# Shaping an antibody Fv against an Actinomycetes antitoxin

The target was an antitoxin from Actinomycetes: MTDGPSEEPRFSPRPRRTAPEAGRRDTENALTELRAIVRRTEIVRDAGRDHFADGHPAYDVASMVILRLASLLERPELNMAHGPLSEDEVVAIRTTRNIAAHAGYRGMNDDLFWAAVTVRVPDIVRRLLEHLDDDLDDA

The starting Fv, numbered sequentially along each chain, was: VH: QVQLVQSGAEVKKPGSSVKVSCKASGYTFTNYYMSWVRQAPGQGLEWIGGILPEVDITNYNAKFQGRVTITVDKSTTTAYMELSSLRSEDTAVYFCARSQWFNPLLGADVWGQGTTVTVSS VL: DIQMTQSPSSLSASVGDRVTITCKASQSINDVLAWYQQKPGKAPKFLIYAASNLYSGVPDRFSGSGSGTDFTLTISSLQPEDFATYFCQQLFSDPLTFGQGTKLEIK

The predicted pose of the binder on its target:
């Protein structure tokens, strides 16, 4: 066969990638997701504060931003013990995610939620992107 | 080294106003939510409201809406709480308190020393 | 408004005792709750945030637990400096209400 048939039928075993290659792929996936989060924060900002309340599309986008960011912070390649975020930032993101997941944002008024998504999250994500880009360049 | 230093005690007559100041130092003032909390003699703590200085967003306990104004002066890193139409039941110690981050959801980690306001005839 | 009810209103205990203070919310607040310690004439001191996270510099004999409506502050081995009144605060929904307090007296 192209040679390589020394092999089994429907499953052609390739060597597993080494740890550095797996780590690089995980980092590239995290970068892709972080960049998507930035674009979503821009959608919220561009919609404007007047179109930001429960029932508006931008509100749902903002909730997804928080859910995705909290999920990313659970990944080993973003281990916060060695990352650019403080423990307070990580706890704040998780707390906000927990509120959003319970069918609406009630722990903070919509002005503070809007500011969190349009001001604080972009700053956090840029710091994470810079951190992960440095790791990728070293690889 | 994070500090909140409040203005001194006030004695006021009913119907007047009081403005309490809270000077912040040792941190980036605009990045942290600032709350105001009071405690009447022998009683518990009551949240009045707060402000996020970065974007000048205020939140008020509806109980005080219309009588309280919370502001900041970013150039002096000072927060203010003004309570108008004072009544005897407004007699309390008034605290400023910084939330742990921009988010009040984590609670207030640094407190001012308190300002006693006494409302009497 | 979300009401926060603490139990007991007061208690006496000896140095070395394990002490438990509870805080009950009138509706679910997830884990969005803080605990504070206050000594007479002083401002409150921060102990615990998000129900169970110990603030930096707080002794590890303090711990918090719970979610939803039922929360607990525990002091595993009471020290003389722990004489104080303890408050919980919900931070889930405005107004950000406190419990009425629990006064801890040391025998």
């Amino acid at each position: 066969m192209t040679d390589g048939p020394s092999e089994e039928p429907r499953f052609s075993p390739r060597p597993r990638r080494t740890a550095p290659e797996a780590g690089r792929r995980d980092t590239e996936n995290a970068l892709t997701e972080l960049r998507a989060i930035v674009r979503r924060t821009e959608i919220v900002r561009d919609a404007g504060r007047d179109h930001f309340a429960d029932g508006h599309p931008a509100y749902d986008v903002a909730s997804m931003v928080i859910l995705r960011l909290a999920s990313l912070l659970e990944r080993p390649e973003l281990n916060m013990a060695h990352g650019p975020l403080s423990e307070d930032e990580v706890v704040a993101i998780r707390t906000t995610r927990n509120i959003a997941a319970h069918a609406g944002y009630r722990g903070m008024n919509d002005d503070l939620f809007w500011a969190a998504v349009t001001v604080r999250v972009p700053d956090i994500v840029r710091r994470l992107l810079e951190h992960l880009d440095d790791d990728l360049d070293d690889a | 080294q994070v500090q909140l230093v409040q203005s001194g005690a006030e004695v006021k007559k009913p119907g007047s106003s009081v403005k309490v100041s809270c000077k912040a130092s040792g941190y980036t003032f605009t990045n942290y939510y600032m709350s105001w909390v009071r405690q009447a003699p022998g009683q518990g703590l009551e949240w009045i409201g707060g402000i996020l200085p970065e974007v000048d967003i205020t939140n008020y306990n509806a109980k005080f809406q219309g009588r309280v104004t919370i502001t900041v002066d970013k150039s002096t890193t000072t927060a203010y709480m003004e309570l108008s139409s004072l009544r005897s039941e407004d007699t309390a110690v008034y605290f400023c308190a910084r939330s742990q981050w921009f988010n009040p959801l984590l609670g207030a980690d640094v407190w001012g020393q308190g300002t006693t306001v006494t409302v009497s005839s | 408004d979300i009401q926060m009810t603490q139990s007991p209103s007061s208690l006496s205990a000896s140095v070395g005792d394990r002490v438990t203070i509870t805080c009950k919310a009138s509706q679910s607040i997830n884990d969005v709750l803080a605990w504070y310690q206050q000594k007479p004439g002083k401002a409150p001191k921060f102990l615990i945030y998000a129900a169970s996270n110990l603030y930096s510099g707080v002794p590890d004999r303090f711990s918090g637990s719970g979610s939803g409506t039922d929360f607990t502050l525990t002091i595993s081995s009471l020290q003389p400096e722990d004489f104080a009144t303890y408050f919980c605060q919900q931070l889930f929904s405005d107004p950000l209400t406190f419990g009425q307090g629990t006064k801890l007296e040391i025998k």

All structures and effects of substitutions were inferred from computational predictions, and none was measured.

## The light-chain side and heavy-chain CDR-H2

Step 1 combined heavy-chain N59R with light-chain Y49N/F92P, and predicted binding stayed about the same. Light-chain Tyr49 and Phe92 had rested against target Val91 and Ile99, respectively. In a shifted pose, Asn49 only grazed target Thr95 and Pro92 lay against target Gly107. Heavy-chain position 59 remained peripheral, while heavy-chain Arg98 gained a salt bridge to target Asp88. Gains and losses may have cancelled, and the starting design remained the parent sequence.

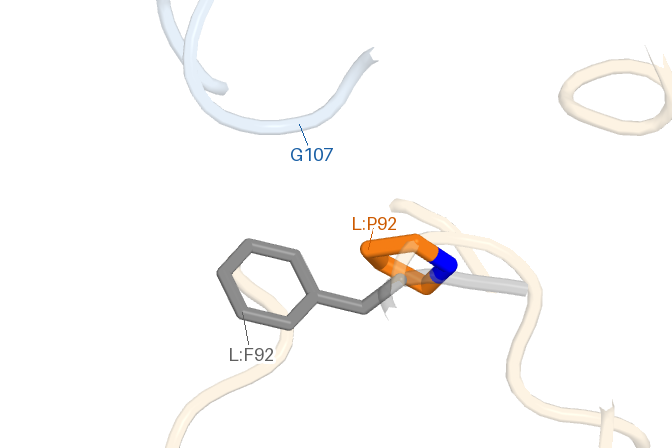
Light-chain F92P beside target Gly107, with the old binder laid onto the new pose, the old side chain gray, the new one orange and the target blue. Throughout, dashed lines are the polar contacts of just the one model drawn; only those that persist from model to model count as bonds in the text.

## Heavy-chain CDR-H1 and CDR-H3

Step 2, heavy-chain N31R/Q100F, was computed to be favorable. Heavy-chain Asn31 had scarcely reached target Arg120, whereas the longer Arg31 lay against it and formed a salt bridge with target Asp123, despite the nearby positive charges of target Arg120 and Arg127. Heavy-chain Phe100 sat against target Asp88, as the glutamine had. The salt bridge was a plausible source of the gain, but neither substitution was tested alone. Both were carried forward.

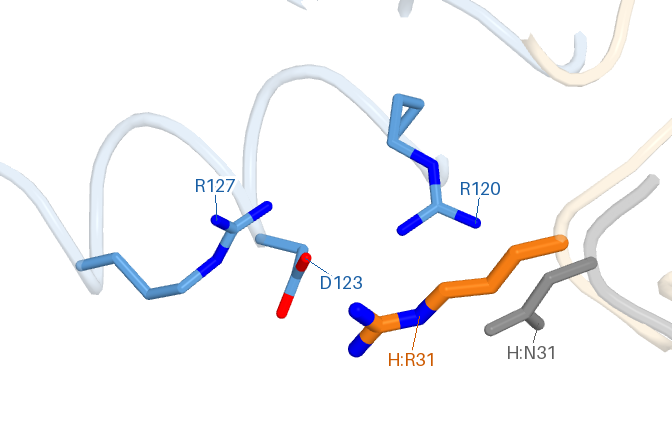
Heavy-chain N31R with target Arg120, Asp123 and Arg127.

With heavy-chain W101Q in step 3, predicted binding was weaker. The broad tryptophan ring had covered target Ala92, Ile93, Arg120 and Ile124, while glutamine merely brushed Ala92. The pose shifted, and heavy-chain Phe102 moved onto target Ala92 and Ile93. With the rest of the loop sequence unchanged, this rearrangement apparently did not make up for the lost packing. The parent sequence was kept.

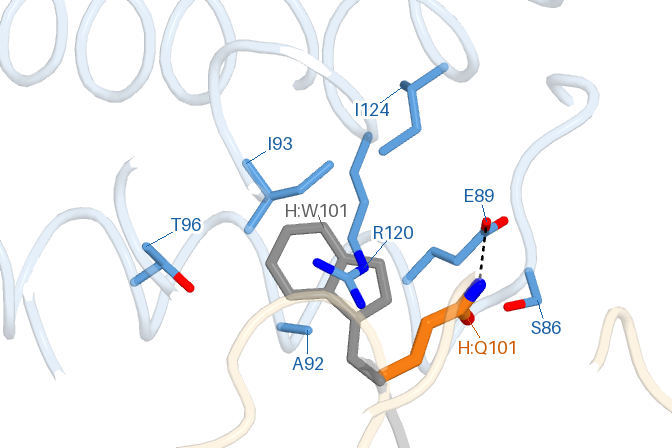
Heavy-chain W101Q among target residues including Ala92, Ile93, Arg120 and Ile124.

## Light-chain CDR-L1

Step 4 introduced light-chain V32L, which was computed to be unfavorable and was dropped. Light-chain Val32 had made a hydrophobic contact with target Ile99. Leucine is also hydrophobic, but it is longer and branches farther from the backbone, so it may have fitted this spot poorly. The variant could not be placed reliably on the target, leaving that explanation uncertain.

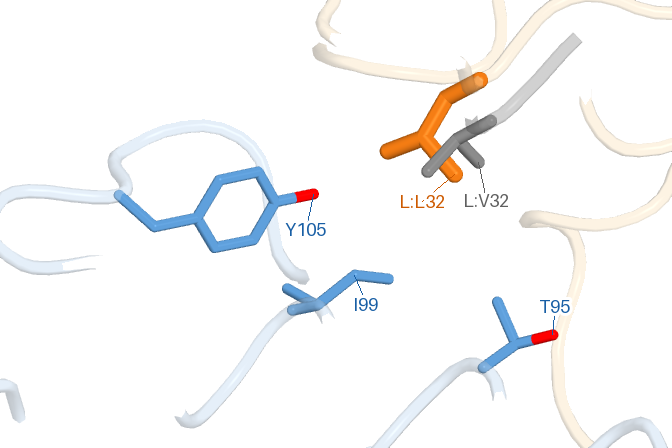
Light-chain V32L with target Thr95, Ile99 and Tyr105.

## Heavy-chain CDR-H2 and neighboring loops

Heavy-chain E54T, in step 5, made predicted binding much weaker. Heavy-chain Glu54 had leaned on target Val119 and formed a salt bridge with target Arg120. Threonine is shorter and uncharged, so it could not supply that ion pair. No dependable pose emerged, but so large a loss from a single substitution suggested that the glutamate's charge, reach or both mattered. Glu54 was retained.

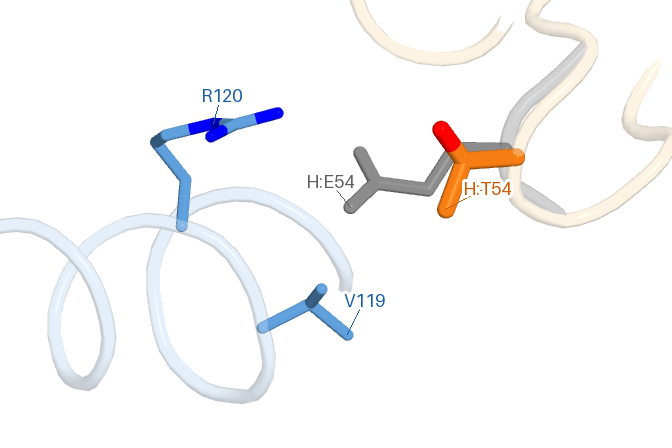
Heavy-chain E54T laid onto the earlier design's pose, with target Val119 and Arg120.

Step 6 joined heavy-chain N59E/W101R to light-chain S93E and was computed to be strongly unfavorable. In the parent sequence, heavy-chain Asn59 had skimmed target Asn109 and Leu112, heavy-chain Trp101 had covered a largely nonpolar patch, and light-chain Ser93 had met target Gly107. Burying new charges without partners is costly, which may have contributed. With no trustworthy pose and all the changes made together, the cause remained open, and none was kept.

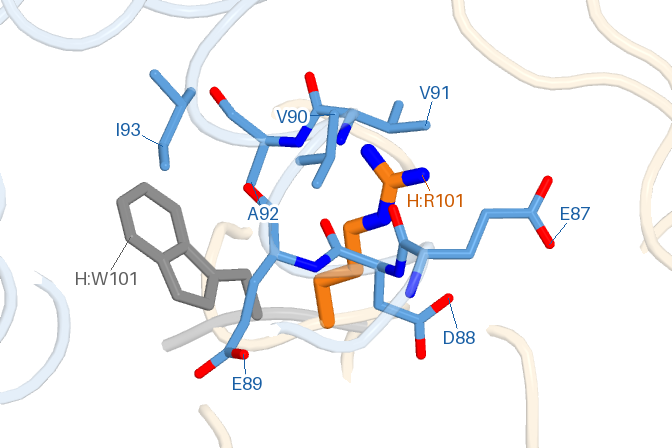
Heavy-chain W101R laid onto the earlier design's pose, with target Glu87 through Ile93.

## In and around heavy-chain CDR-H3

In step 7, heavy-chain L106W weakened predicted binding. Tryptophan touched target Val91, Ala92 and Thr95, just as leucine had. Nearby, heavy-chain Phe102 gained target Thr96, but heavy-chain Trp101 lost target Ala92, heavy-chain Leu105 lost target Thr95, and light-chain Ser93 lost target Gly107. The extra bulk seemed to disturb its neighbors without reaching anything new itself, and the leucine stayed.

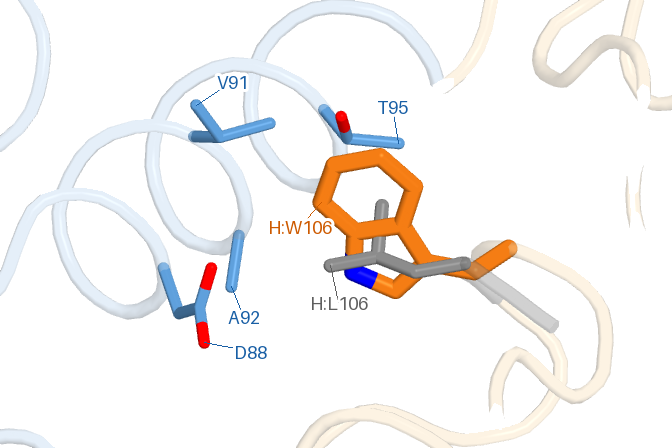
Heavy-chain L106W with target Asp88, Val91, Ala92 and Thr95.

Step 8 brought heavy-chain W101S/N103V/D109T, and predicted binding was stronger. Heavy-chain Ser101 gave up the tryptophan's packing and only grazed target Glu89 and Ala92. Heavy-chain Val103 kept the asparagine's contact with target Leu112 and added target Met108, matching a nonpolar side chain to a nonpolar surface. Heavy-chain Asp109 had sat close to another negative charge, target Asp88. With neutral threonine there, heavy-chain Arg98 formed a salt bridge to Asp88, and heavy-chain Phe100 also reached target Val91.

Relieved repulsion and new packing may have outweighed the loss of the ring, although no substitution could be credited individually. Trp101 was evidently dispensable in this combination, despite the result of step 3. The variant became the parent sequence.

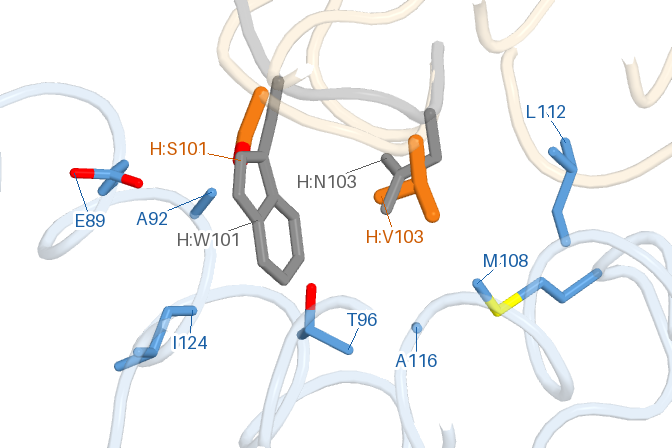
Heavy-chain W101S/N103V with target residues including Glu89, Ala92, Met108 and Leu112.

After step 9, heavy-chain E54K/R98Y with light-chain S93K, predicted binding was far weaker. The substitutions removed the charges that had paired heavy-chain Glu54 with target Arg120 and heavy-chain Arg98 with target Asp88. Lysine at position 54 could also have repelled target Arg120. Light-chain Ser93 had made only a glancing contact with target Gly107. Lost charge pairing was a reasonable inference, consistent with step 5, but there was no reliable pose to check it against. The variant was discarded.

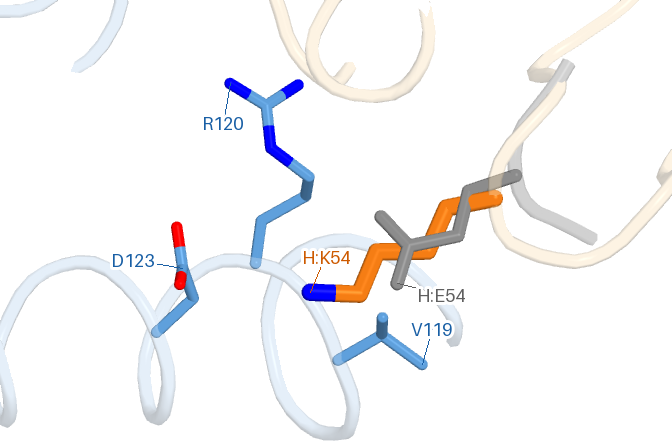
Heavy-chain E54K with target Val119, Arg120 and Asp123.

Step 10, heavy-chain L105Q, was computed to be roughly neutral. Leucine had rested on target Ile99, and glutamine kept that contact while also reaching target Met108. Glutamine's methylene groups can lie against nonpolar residues, which may explain why a polar tip was tolerated here. The parent sequence kept its leucine.

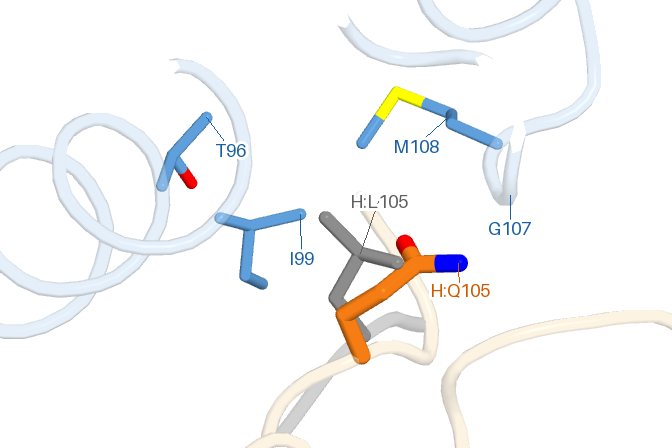
Heavy-chain L105Q with target Thr96, Ile99, Gly107 and Met108.

## Around target Asp88

Heavy-chain R98H was tried alone in step 11 and gave weaker predicted binding. Arginine had formed a salt bridge with target Asp88, whereas histidine, shorter and mostly uncharged at neutral pH, held no consistent contact with the target. Heavy-chain Leu52 also lost its packing against target Leu112. The result supported a useful role for the salt bridge in this parent sequence, which remained unchanged.

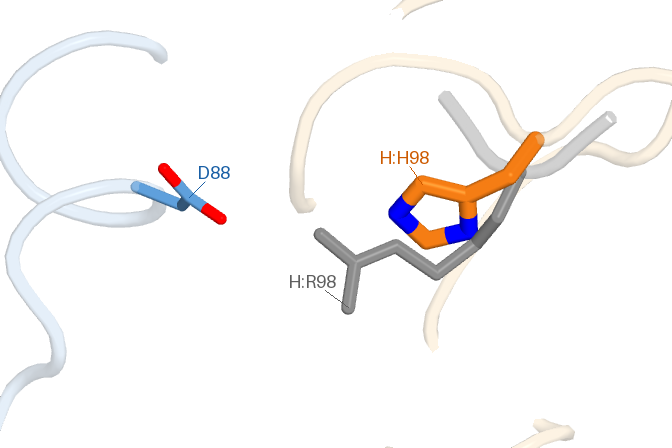
Heavy-chain R98H with target Asp88.

For light-chain Y55A in step 12, predicted binding was essentially unchanged. The tyrosine had only brushed target Asp88, and alanine made no lasting contact. Removing a large ring probably cost little because it had contributed little to the interface. The substitution was not carried forward.

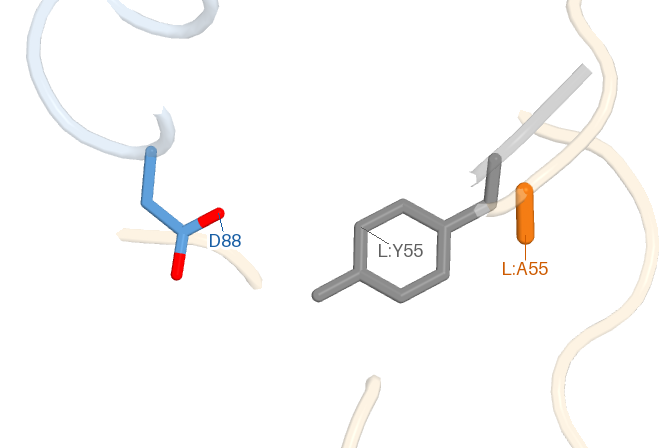
Light-chain Y55A with target Asp88.

## Heavy-chain CDR-H3 near target Leu112

Step 13, heavy-chain P104R, was computed to be favorable and entered the parent sequence. Both proline and arginine lay against target Leu112, and the arginine formed no salt bridge, so its own contacts did not explain the gain. Neighboring heavy-chain Val103 acquired a contact with target Ala92. Proline restricts the backbone, and removing it may have let the loop settle differently.

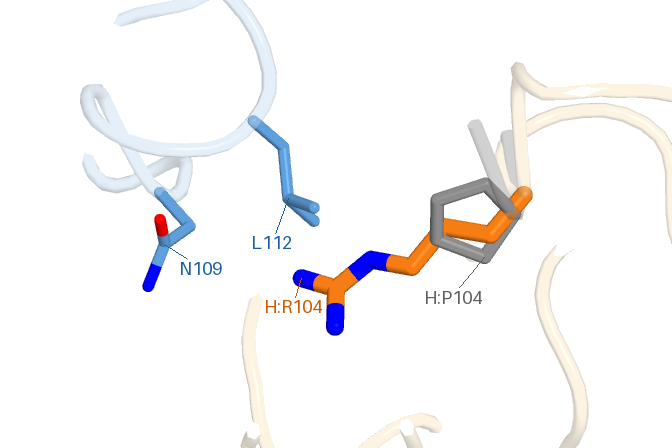
Heavy-chain P104R with target Asn109 and Leu112.

Step 14 combined heavy-chain L105I/L106A with light-chain S93G and left predicted binding about level. Heavy-chain position 105 exchanged target Ile99 and Met108 for Leu112, while heavy-chain Ala106 lost the leucine's contacts with target Ala92 and Thr95. Light-chain position 93 still skimmed target Gly107. The pose shifted, and new contacts, including a hydrogen bond from heavy-chain Tyr32 to target Ser86, may have offset the losses. The parent sequence was retained.

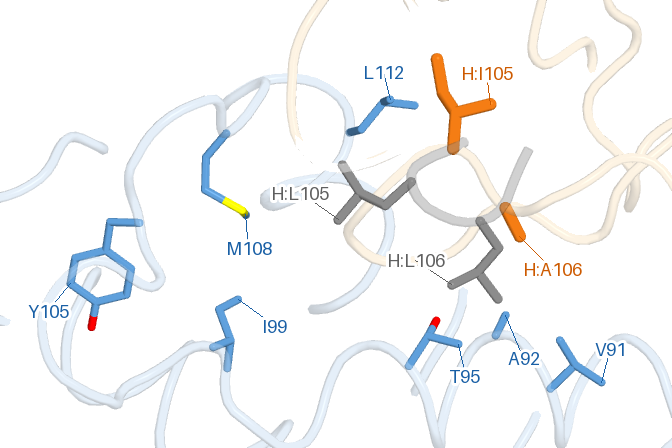
Heavy-chain L105I/L106A with target residues including Ala92, Thr95, Ile99, Met108 and Leu112.

## The whole interface

The best design, from step 13, carried heavy-chain N31R/Q100F/W101S/N103V/P104R/D109T and the original light chain: VH: QVQLVQSGAEVKKPGSSVKVSCKASGYTFTRYYMSWVRQAPGQGLEWIGGILPEVDITNYNAKFQGRVTITVDKSTTTAYMELSSLRSEDTAVYFCARSFSFVRLLGATVWGQGTTVTVSS VL: DIQMTQSPSSLSASVGDRVTITCKASQSINDVLAWYQQKPGKAPKFLIYAASNLYSGVPDRFSGSGSGTDFTLTISSLQPEDFATYFCQQLFSDPLTFGQGTKLEIK

Its predicted binding was much stronger than that of the starting design, although its interface was modelled with only moderate confidence.

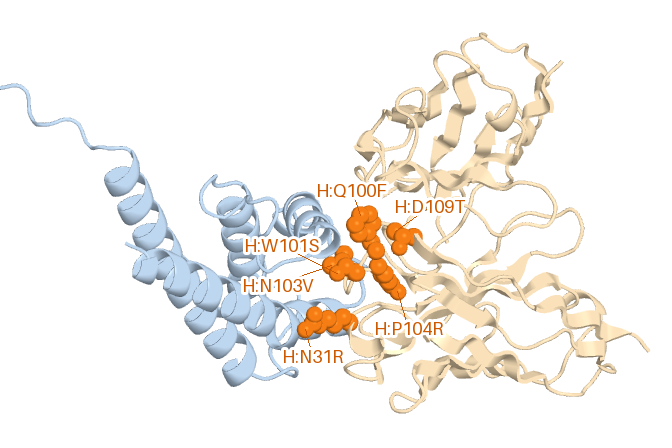
The final complex, with the target pale blue, the binder pale orange and the side chains that differ from the start as orange spheres.

The predictions favored long, complementary charged side chains against the target's helices. The best supported were heavy-chain Glu54, opposite target Arg120, and heavy-chain Arg98, opposite target Asp88. Heavy-chain Arg31 near target Asp123 and a neutral heavy-chain residue 109 were favored only as parts of combinations.

The models also favored nonpolar packing. Heavy-chain Tyr33, Leu52 and Ile57 gathered around target Leu112, and heavy-chain Phe102 covered target Ala116 and Ile124, though none of these positions was varied. Heavy-chain Phe100, Val103, Leu105 and Leu106, with light-chain Val32, lined the target helix from Val91 to Ile99. Arginine was preferred to proline at heavy-chain 104, while heavy-chain 105 and light-chain 55 tolerated change.

The predictions argued against removing the charges at heavy-chain 54 and 98, enlarging light-chain Val32 or heavy-chain Leu106, and giving up the packing of heavy-chain Trp101 without compensating changes. Overall, they favored a binder that covered this target's nonpolar surface without crowding it and paired the charges alongside.